Mutating a nanobody against a Clostridium perfringens YcxB family protein

Target, the YcxB family protein (possibly a single domain of it): MKDNILTLDEKGIVNEDDNILLKLKWNGVHKVSIIDKYIFIFIDELRAIVFPNDAFKSEEEKKKFLDIIYRYMNKEKIKIDI

Starting binder, a 121-residue nanobody: QVQLVESGGGLVQAGGSLRLSCAASGYTSSIFMMGWFRQAPGKEREGVAAMDRSSGGTLYADSVKGRFTISRDKGKNTVYLQMDSLKPEDTATYYCAAALYVGGFLEFRHWGQGTQVTVSS

Backbone model:
Amino acid sequence: MKDNILTLDEKGIVNEDDNILLKLKWNGVHKVSIIDKYIFIFIDELRAIVFPNDAFKSEEEKKKFLDIIYRYMNKEKIKIDI
Amino acid sequence: QVQLVESGGGLVQAGGSLRLSCAASGYTSSIFMMGWFRQAPGKEREGVAAMDRSSGGTLYADSVKGRFTISRDKGKNTVYLQMDSLKPEDTATYYCAAALYVGGFLEFRHWGQGTQVTVSS
């Protein structure tokens, strides 16, 4: 799980590991669920990109990441379950 | 592979309670998350509750928050769904599912055969 690179901008989300490059437009994001250890970016009811909270270098980097999500997603699709 | 066996479904009056169980066996070390989905006739399957295996962190559908609770045993291979304050709208076949991390995704790949929950008014 630690080898994923996740890039966010106004066009969407790019998720890359050793074998797979996935490009996802913001309209393709079904739901974002945030728990203590992980951020889950669901593309449908059954599949999600997983981003571990310990992959952030700082709390500032995590805040910028979340600010981008809140900027480009419908807030009703963002769920925080702690 | 992974096998999932559900139990605990049944008929209950509105306002009542049921507890579902799901036991995982086989290659359970590969499981990232276990959870519950449901499907009523003529409707799409929907997620109900899930638990991250490593942390025990939980996710719930908005329609069940405060009424349903997912929990697990000490071995982490059995999950439970405590269903309180049941409504006729909760009537569905409930499926246990296990998610694995494959190809850059968490994906619910393994499914039980389902257990029927019927809530009468």
């Amino acid at each position: 799980m630690k080898d994923n690179i996740l890039t966010l901008d106004e066009k969407g989300i790019v998720n890359e590991d050793d074998n797979i490059l996935l490009k996802l437009k913001w309209n393709g994001v079904h739901k974002v669920s945030i728990i203590d250890k992980y951020i889950f970016i669901f593309i449908d009811e059954l599949r999600a990109i997983v981003f571990p909270n310990d992959a952030f270098k700082s709390e500032e980097e995590k805040k910028k990441f979340l600010d981008i999500i809140y900027r480009y997603m419908n807030k009703e699709k963002i769920k925080i379950d702690i | 592979q992974v096998q999932l066996v559900e139990s605990g479904g049944g008929l209950v009056q509105a306002g009542g309670s049921l507890r579902l169980s799901c036991a995982a066996s086989g290659y359970t070390s590969s499981i990232f998350m276990m959870g519950w989905f449901r499907q009523a006739p003529g409707k799409e399957r929907e997620g109900v509750a899930a638990m991250d295996r490593s942390s025990g962190g939980t996710l719930y559908a908005d329609s069940v928050k405060g009424r349903f609770t997912i929990s697990r045993d000490k071995g982490k291979n059995t999950v439970y769904l405590q269903m309180d304050s049941l409504k006729p709208e909760d009537t569905a076949t409930y499926y246990c599912a296990a998610a694995l991390y494959v190809g850059g995704f968490l994906e619910f790949r393994h499914w039980g055969q389902g257990t029927q929950v019927t809530v009468s008014s």

The site lay mostly on target strands, including S33, I35, Y38, F40, F42 and R47 through V50, with loop residues M1, N4, E45 and L46 also taking part. In the starting model, binder CDR3 formed backbone hydrogen bonds with target L46 and A48, while CDR1 and CDR2 covered the area around target Y38 and F40. Binder framework residues D62 and K65 made salt bridges with target K79 and D81.

All structures were modeled, and every binding effect is a prediction drawn from them, not a measurement. Each mutant was built on the best binder so far, the incumbent, and compared with it. Numbering ran sequentially along each chain, not by an antibody scheme.

The first mutant combined D52S in CDR2 with L100D and F108W in CDR3. One would expect it to bind the target more weakly than the incumbent. Binder D52 had rested against target Y38, L100 had no consistent partner, and F108 had met target L46 through both side chain and backbone. The mutant could not be placed reliably, so neither the shorter serine, the new charge nor the larger ring could be singled out. The starting design stayed.

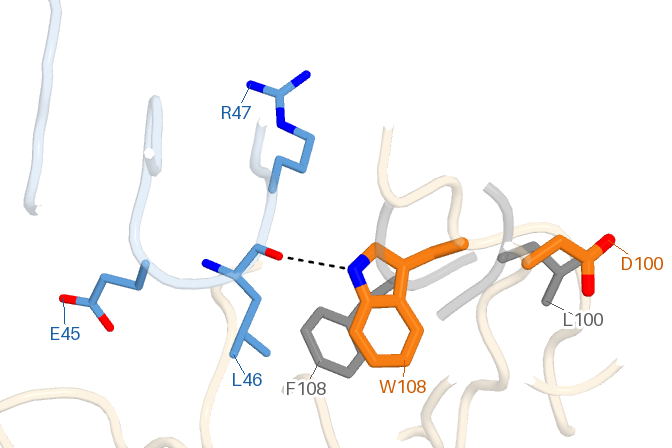
F108W and L100D with target E45, L46 and R47, showing old side chains in gray, new ones in orange and target residues in blue. Only one of the repeated predictions is pictured each time, with dashes for its possible hydrogen bonds; only those that persist from model to model count as bonds in the text.

Our calculations indicated that F32Y, in CDR1, strongly disfavored complex formation. The binder's phenylalanine had sat among target M1, Y38, F40 and V50, and the tyrosine version gave no trustworthy complex. Since the only addition was a hydroxyl, this largely nonpolar patch may have lacked either room or a hydrogen-bonding partner for it. F32 was retained.

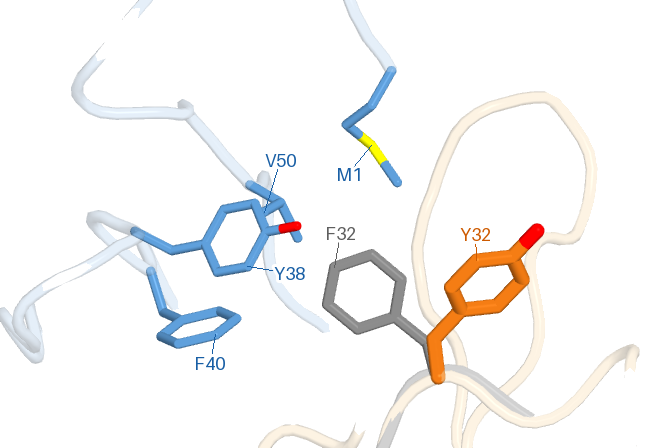
F32Y laid onto the earlier design's pose, with target M1, Y38, F40 and V50.

Binding-wise, the mutant carrying G57P in CDR2 and F105Y in CDR3 was predicted to be severely impaired. Binder G57 had only grazed target I35, whereas F105 had lain against target L22, I43 and I49. No dependable binding mode emerged. Proline restricts a backbone that glycine leaves flexible, and tyrosine brings a polar group to those aliphatic neighbors; either could have mattered, and neither was kept.

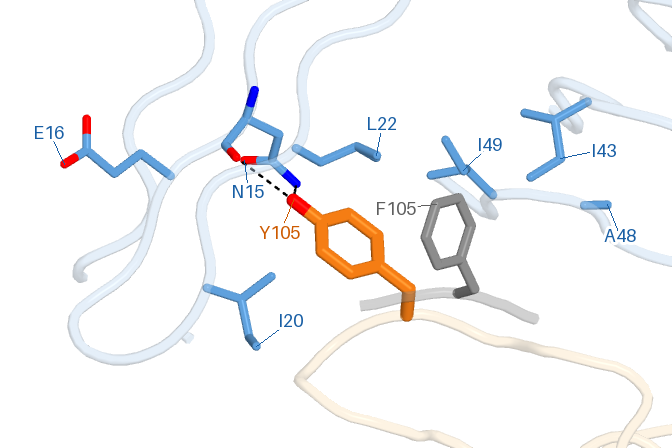
F105Y with target residues including L22, I43, A48 and I49.

Following F108L, the binder was expected to hold the target far less tightly. The model no longer settled on a placement. Leucine can make the same backbone hydrogen bond that binder F108 had made with target L46, so the loss pointed to the ring itself, which perhaps covered L46 or supported the end of CDR3. The incumbent stood.

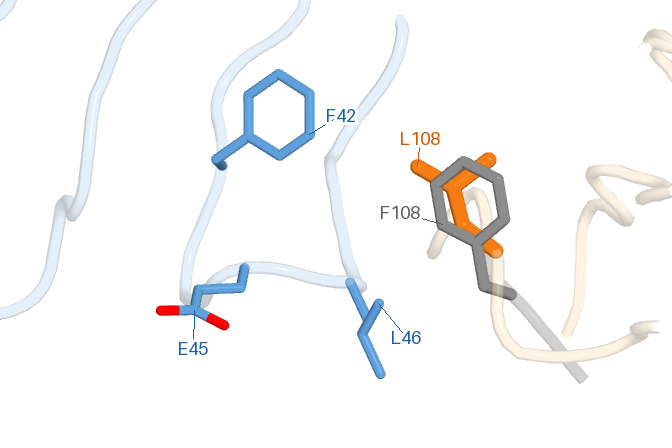
F108L with target F42, E45 and L46.

One would expect the next mutant, F32L with F108P, to bind much more weakly than the incumbent. It removed both the binder ring beside target Y38 and F40 and the one beside target L46, and its position on the target was uncertain. Proline also lacks an amide hydrogen, which could disturb backbone pairing. The cost of F32L alone remained unknown, and the pair was dropped.

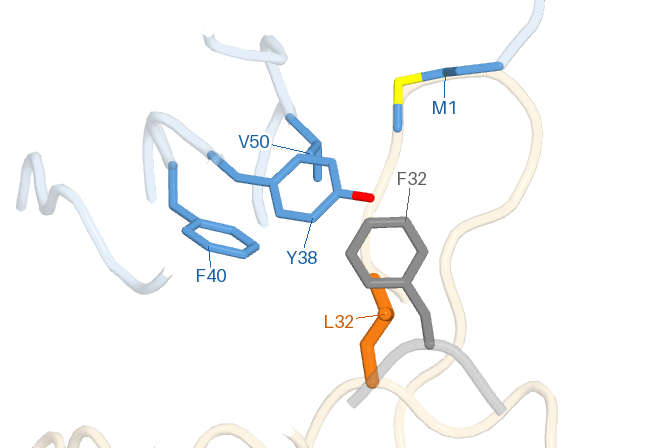
F32L with target M1, Y38, F40 and V50.

Our calculations indicated that D52E and L59Y, both in CDR2, together weighed heavily against complex formation. Binder D52 had touched target Y38, and L59 had spanned target S33, I35, F40 and D81. A longer acid and a bulky ring might have crowded this surface, but without a credible complex that could not be checked. Both were set aside.

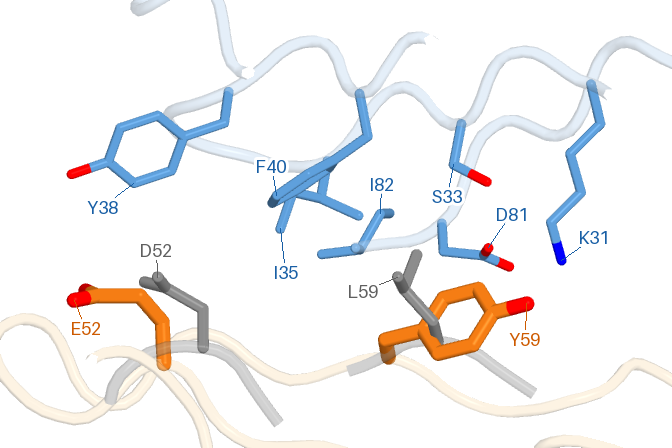
L59Y and D52E with target residues including S33, I35, Y38, F40 and D81.

Binding-wise, the CDR3 mutant G103F with F108I was also greatly impaired in the prediction. Binder G103 had just brushed target I20, and the mutant's placement was unresolved. Losing the ring beside target L46 could have been enough, given F108L, although replacing a loop glycine with phenylalanine might have contributed. The starting design remained the incumbent.

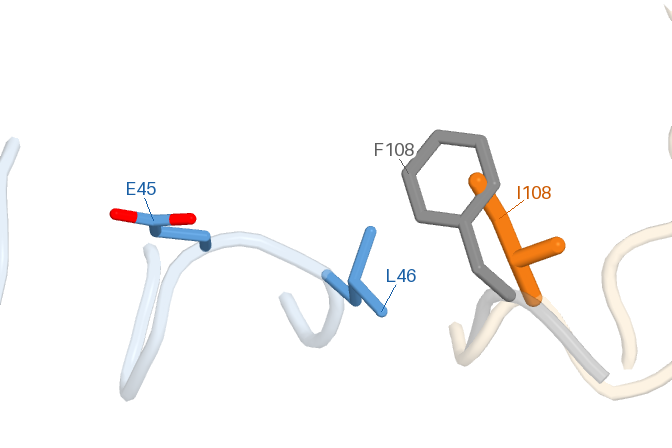
F108I with target E45 and L46.

Following D52V and L59M, the binder was predicted to bind more tightly. Binder position 52 moved its contact from target Y38 to F40. M59 kept target S33, I35 and F40 and reached F42 in place of D81. Removing a charge beside aromatic rings and adding a flexible nonpolar chain plausibly suited this face, though the two effects were not separated. Elsewhere, binder G104 gained a backbone hydrogen bond with target V50, while binder S54 and S55 let go of target K37. This mutant became the incumbent.

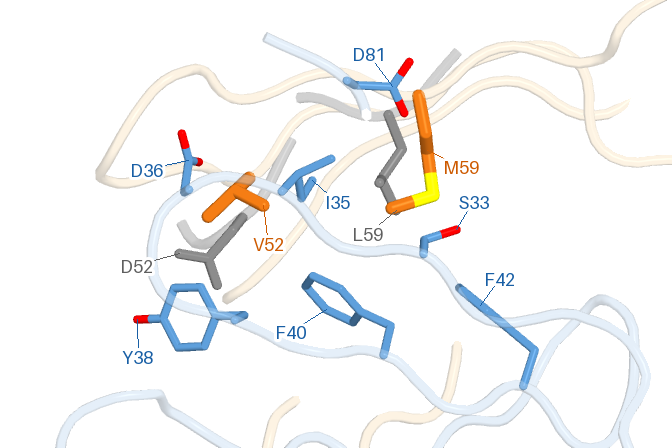
L59M and D52V with target residues including S33, I35, Y38, F40 and F42.

One would expect the CDR3 triple mutant V102S, F105L and L106I to bind more tightly than that incumbent. Binder position 102 had no lasting target contact before or after. At 105, contacts with target I43, R47, A48 and I49 narrowed to I49 alone. Binder I106 preserved the backbone bond to target A48 and added F40 to its side-chain neighbors, A48 and V50. Binder V52 also reached target Y38, and binder T58 bonded to the backbone of target I82. A better fit of branched isoleucine was one possible explanation, but no mutation was isolated. All three were carried forward.

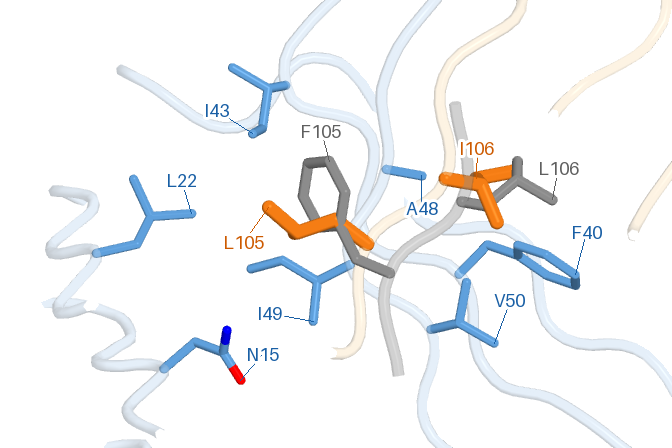
L106I and F105L with target residues including F40, I43, A48, I49 and V50.

Our calculations indicated that M59L with I106L, restoring both original leucines, disfavored complex formation. Binder L59 touched target S33 and I35, where the methionine in the incumbent's model had reached F40, F42 and D81. Binder L106 kept its backbone bond to target A48 but lost the side-chain contact there, and the hydrogen bonds from binder G104 and T58 disappeared. Side-chain shape apparently mattered at one or both positions, since all these residues are nonpolar. M59 and I106 stayed.

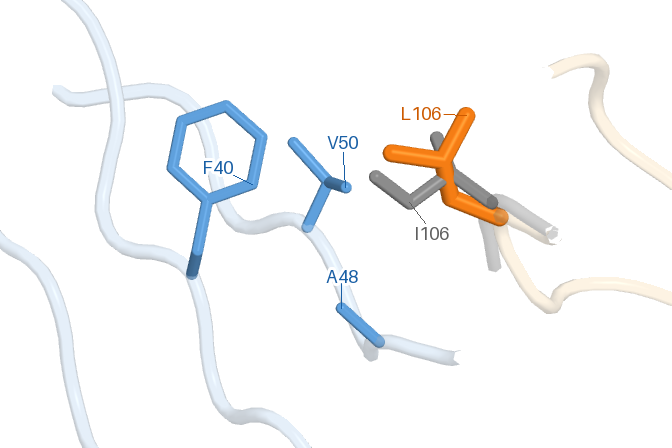
I106L with target F40, A48 and V50.

Binding-wise, the L105Y mutant was predicted to be essentially unchanged. The binder's tyrosine leaned on target R47 and A48 instead of I49, suggesting that this position could accommodate different side chains. That cast some suspicion on G57P in the earlier pairing with F105Y, although the background had changed since then. The incumbent kept L105.

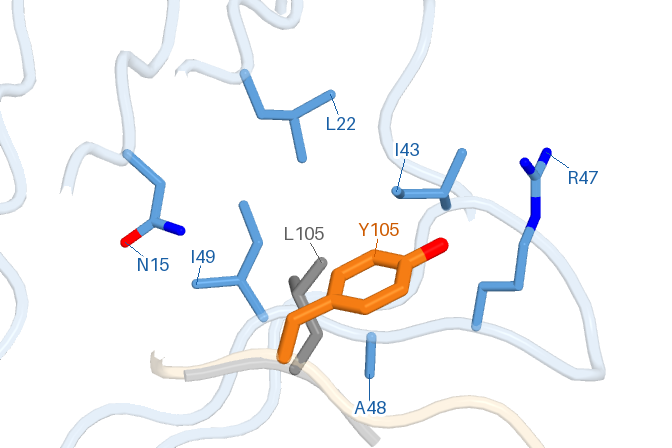
L105Y with target residues including R47, A48 and I49.

Following S29F, in CDR1, the binder was expected to bind more tightly. Neither serine nor phenylalanine made steady contact with the target, and the bond from binder T58 to target I82 was lost, so the contacts did not explain the gain. An indirect effect on loop shape was conceivable. The mutant became the incumbent.

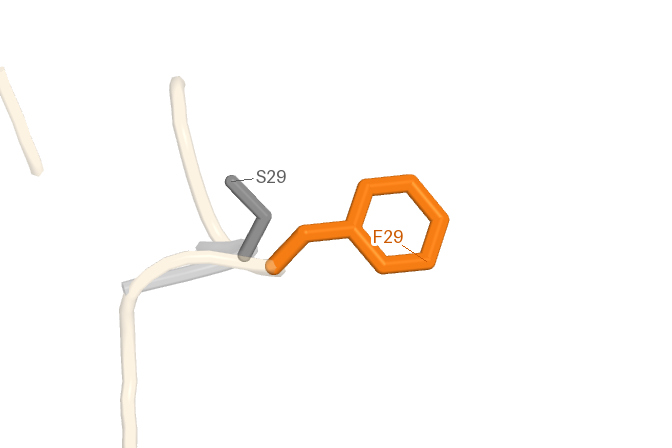
S29F, with no target residue close enough to be drawn.

One would expect the mutant combining S55K in CDR2 and G104A in CDR3 to bind far more weakly than the incumbent. Binder S55 had skimmed target K37 and Y38; the lysine met target D36, as did the backbone of binder G57. Binder A104 still bonded to the backbone of target V50. However, binder V52 lost target Y38 and binder Y101 lost target M1. The lysine may have drawn CDR2 aside, or the new methyl may have strained CDR3. Neither was adopted.

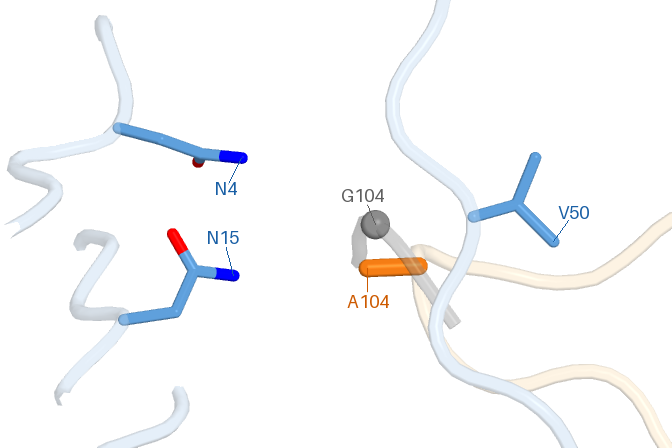
G104A with target N4, N15 and V50.

Our calculations indicated that V52L disfavored complex formation. The binder's leucine retained target Y38 and F40 and added I35, while binder S55 gained a hydrogen bond to target D36. These extra contacts did not account for the decline; the longer side chain perhaps displaced CDR2 from a better position. V52 was kept.

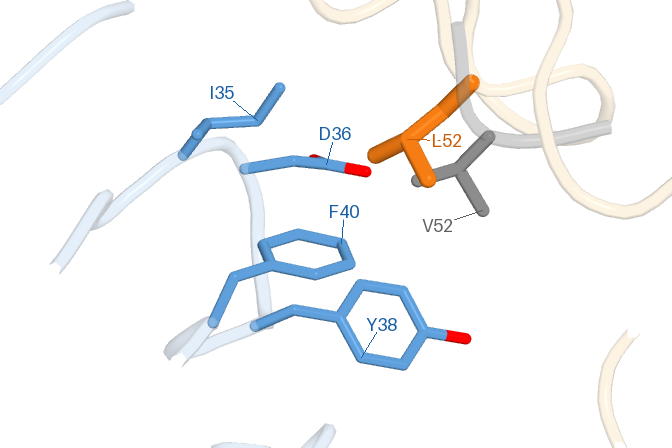
V52L with target I35, D36, Y38 and F40.

Binding-wise, the CDR3 mutant G103L, G104E and F108E was predicted to be badly impaired. Binder G103 had lightly touched target N4, N15 and D17, while G104 and F108 had paired with the backbone of target V50 and L46. No reliable complex was obtained. Filling both glycine positions and putting acids beside nonpolar residues offered several possible causes. The incumbent was retained.

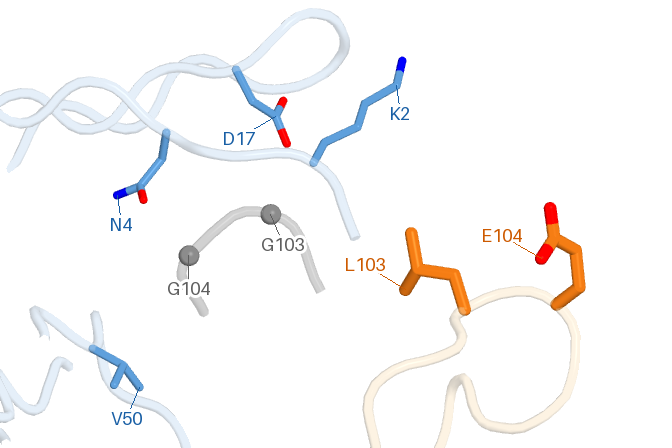
G104E and G103L laid onto the earlier design's pose, with target K2, N4, D17 and V50.

Following G103K and L105P, the binder was expected to bind much less tightly. Binder L105 had contacted target I49, and the mutant could not be positioned with confidence. Proline between the backbone-bonded binder residues 104 and 106 may have distorted that stretch, or position 103 may have needed glycine. Both mutations were discarded.

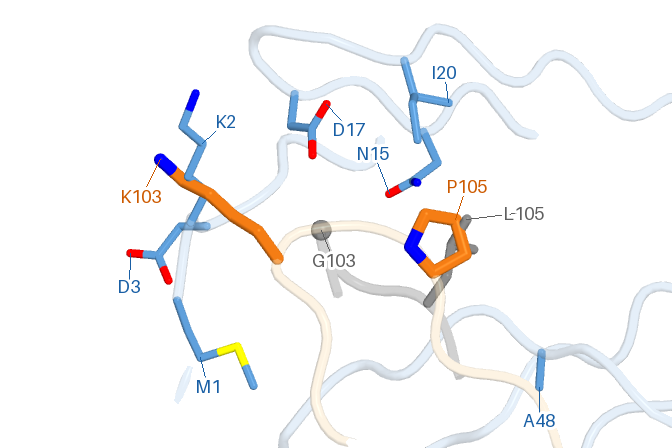
L105P and G103K laid onto the earlier design's pose, with target residues including N15, D17, I20 and A48.

The best design overall carried S29F, D52V, L59M, V102S, F105L and L106I. It was predicted to bind far better than the start, with moderate confidence in the modeled interface.

Final binder: QVQLVESGGGLVQAGGSLRLSCAASGYTFSIFMMGWFRQAPGKEREGVAAMVRSSGGTMYADSVKGRFTISRDKGKNTVYLQMDSLKPEDTATYYCAAALYSGGLIEFRHWGQGTQVTVSS

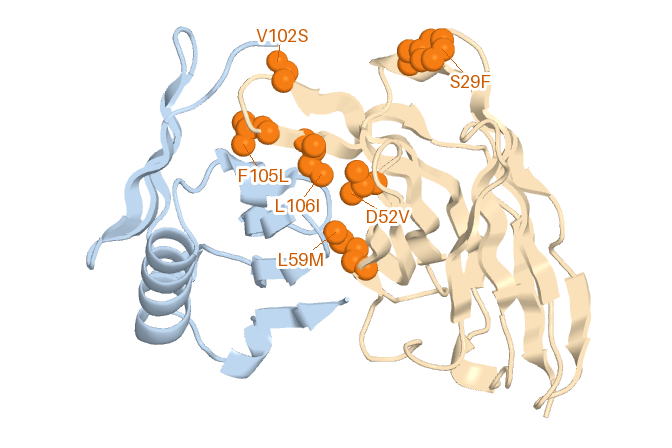
The final complex, with the target in pale blue, the binder in pale orange and side chains that differ from the start as orange spheres.

Taken together, the predictions favored a binder that paired its CDR3 backbone, at 104, 106 and 108, with target V50, A48 and L46, and covered the face around target F40 with nonpolar side chains. They favored phenylalanine at binder 32 and 108, compact valine at 52, and methionine at 59 together with isoleucine at 106. Binder 105 accepted leucine or tyrosine, and phenylalanine at 29 helped without an evident contact. The salt bridges from binder D62 and K65 to target K79 and D81 persisted but were never tested.

The clearest things to avoid in the binder were a hydroxyl on the ring at 32, leucine in place of the ring at 108, and lengthening valine 52 to leucine. Replacing glycine 57, 103 or 104, or introducing proline into the contacting loops, also accompanied large predicted losses, though always alongside other mutations.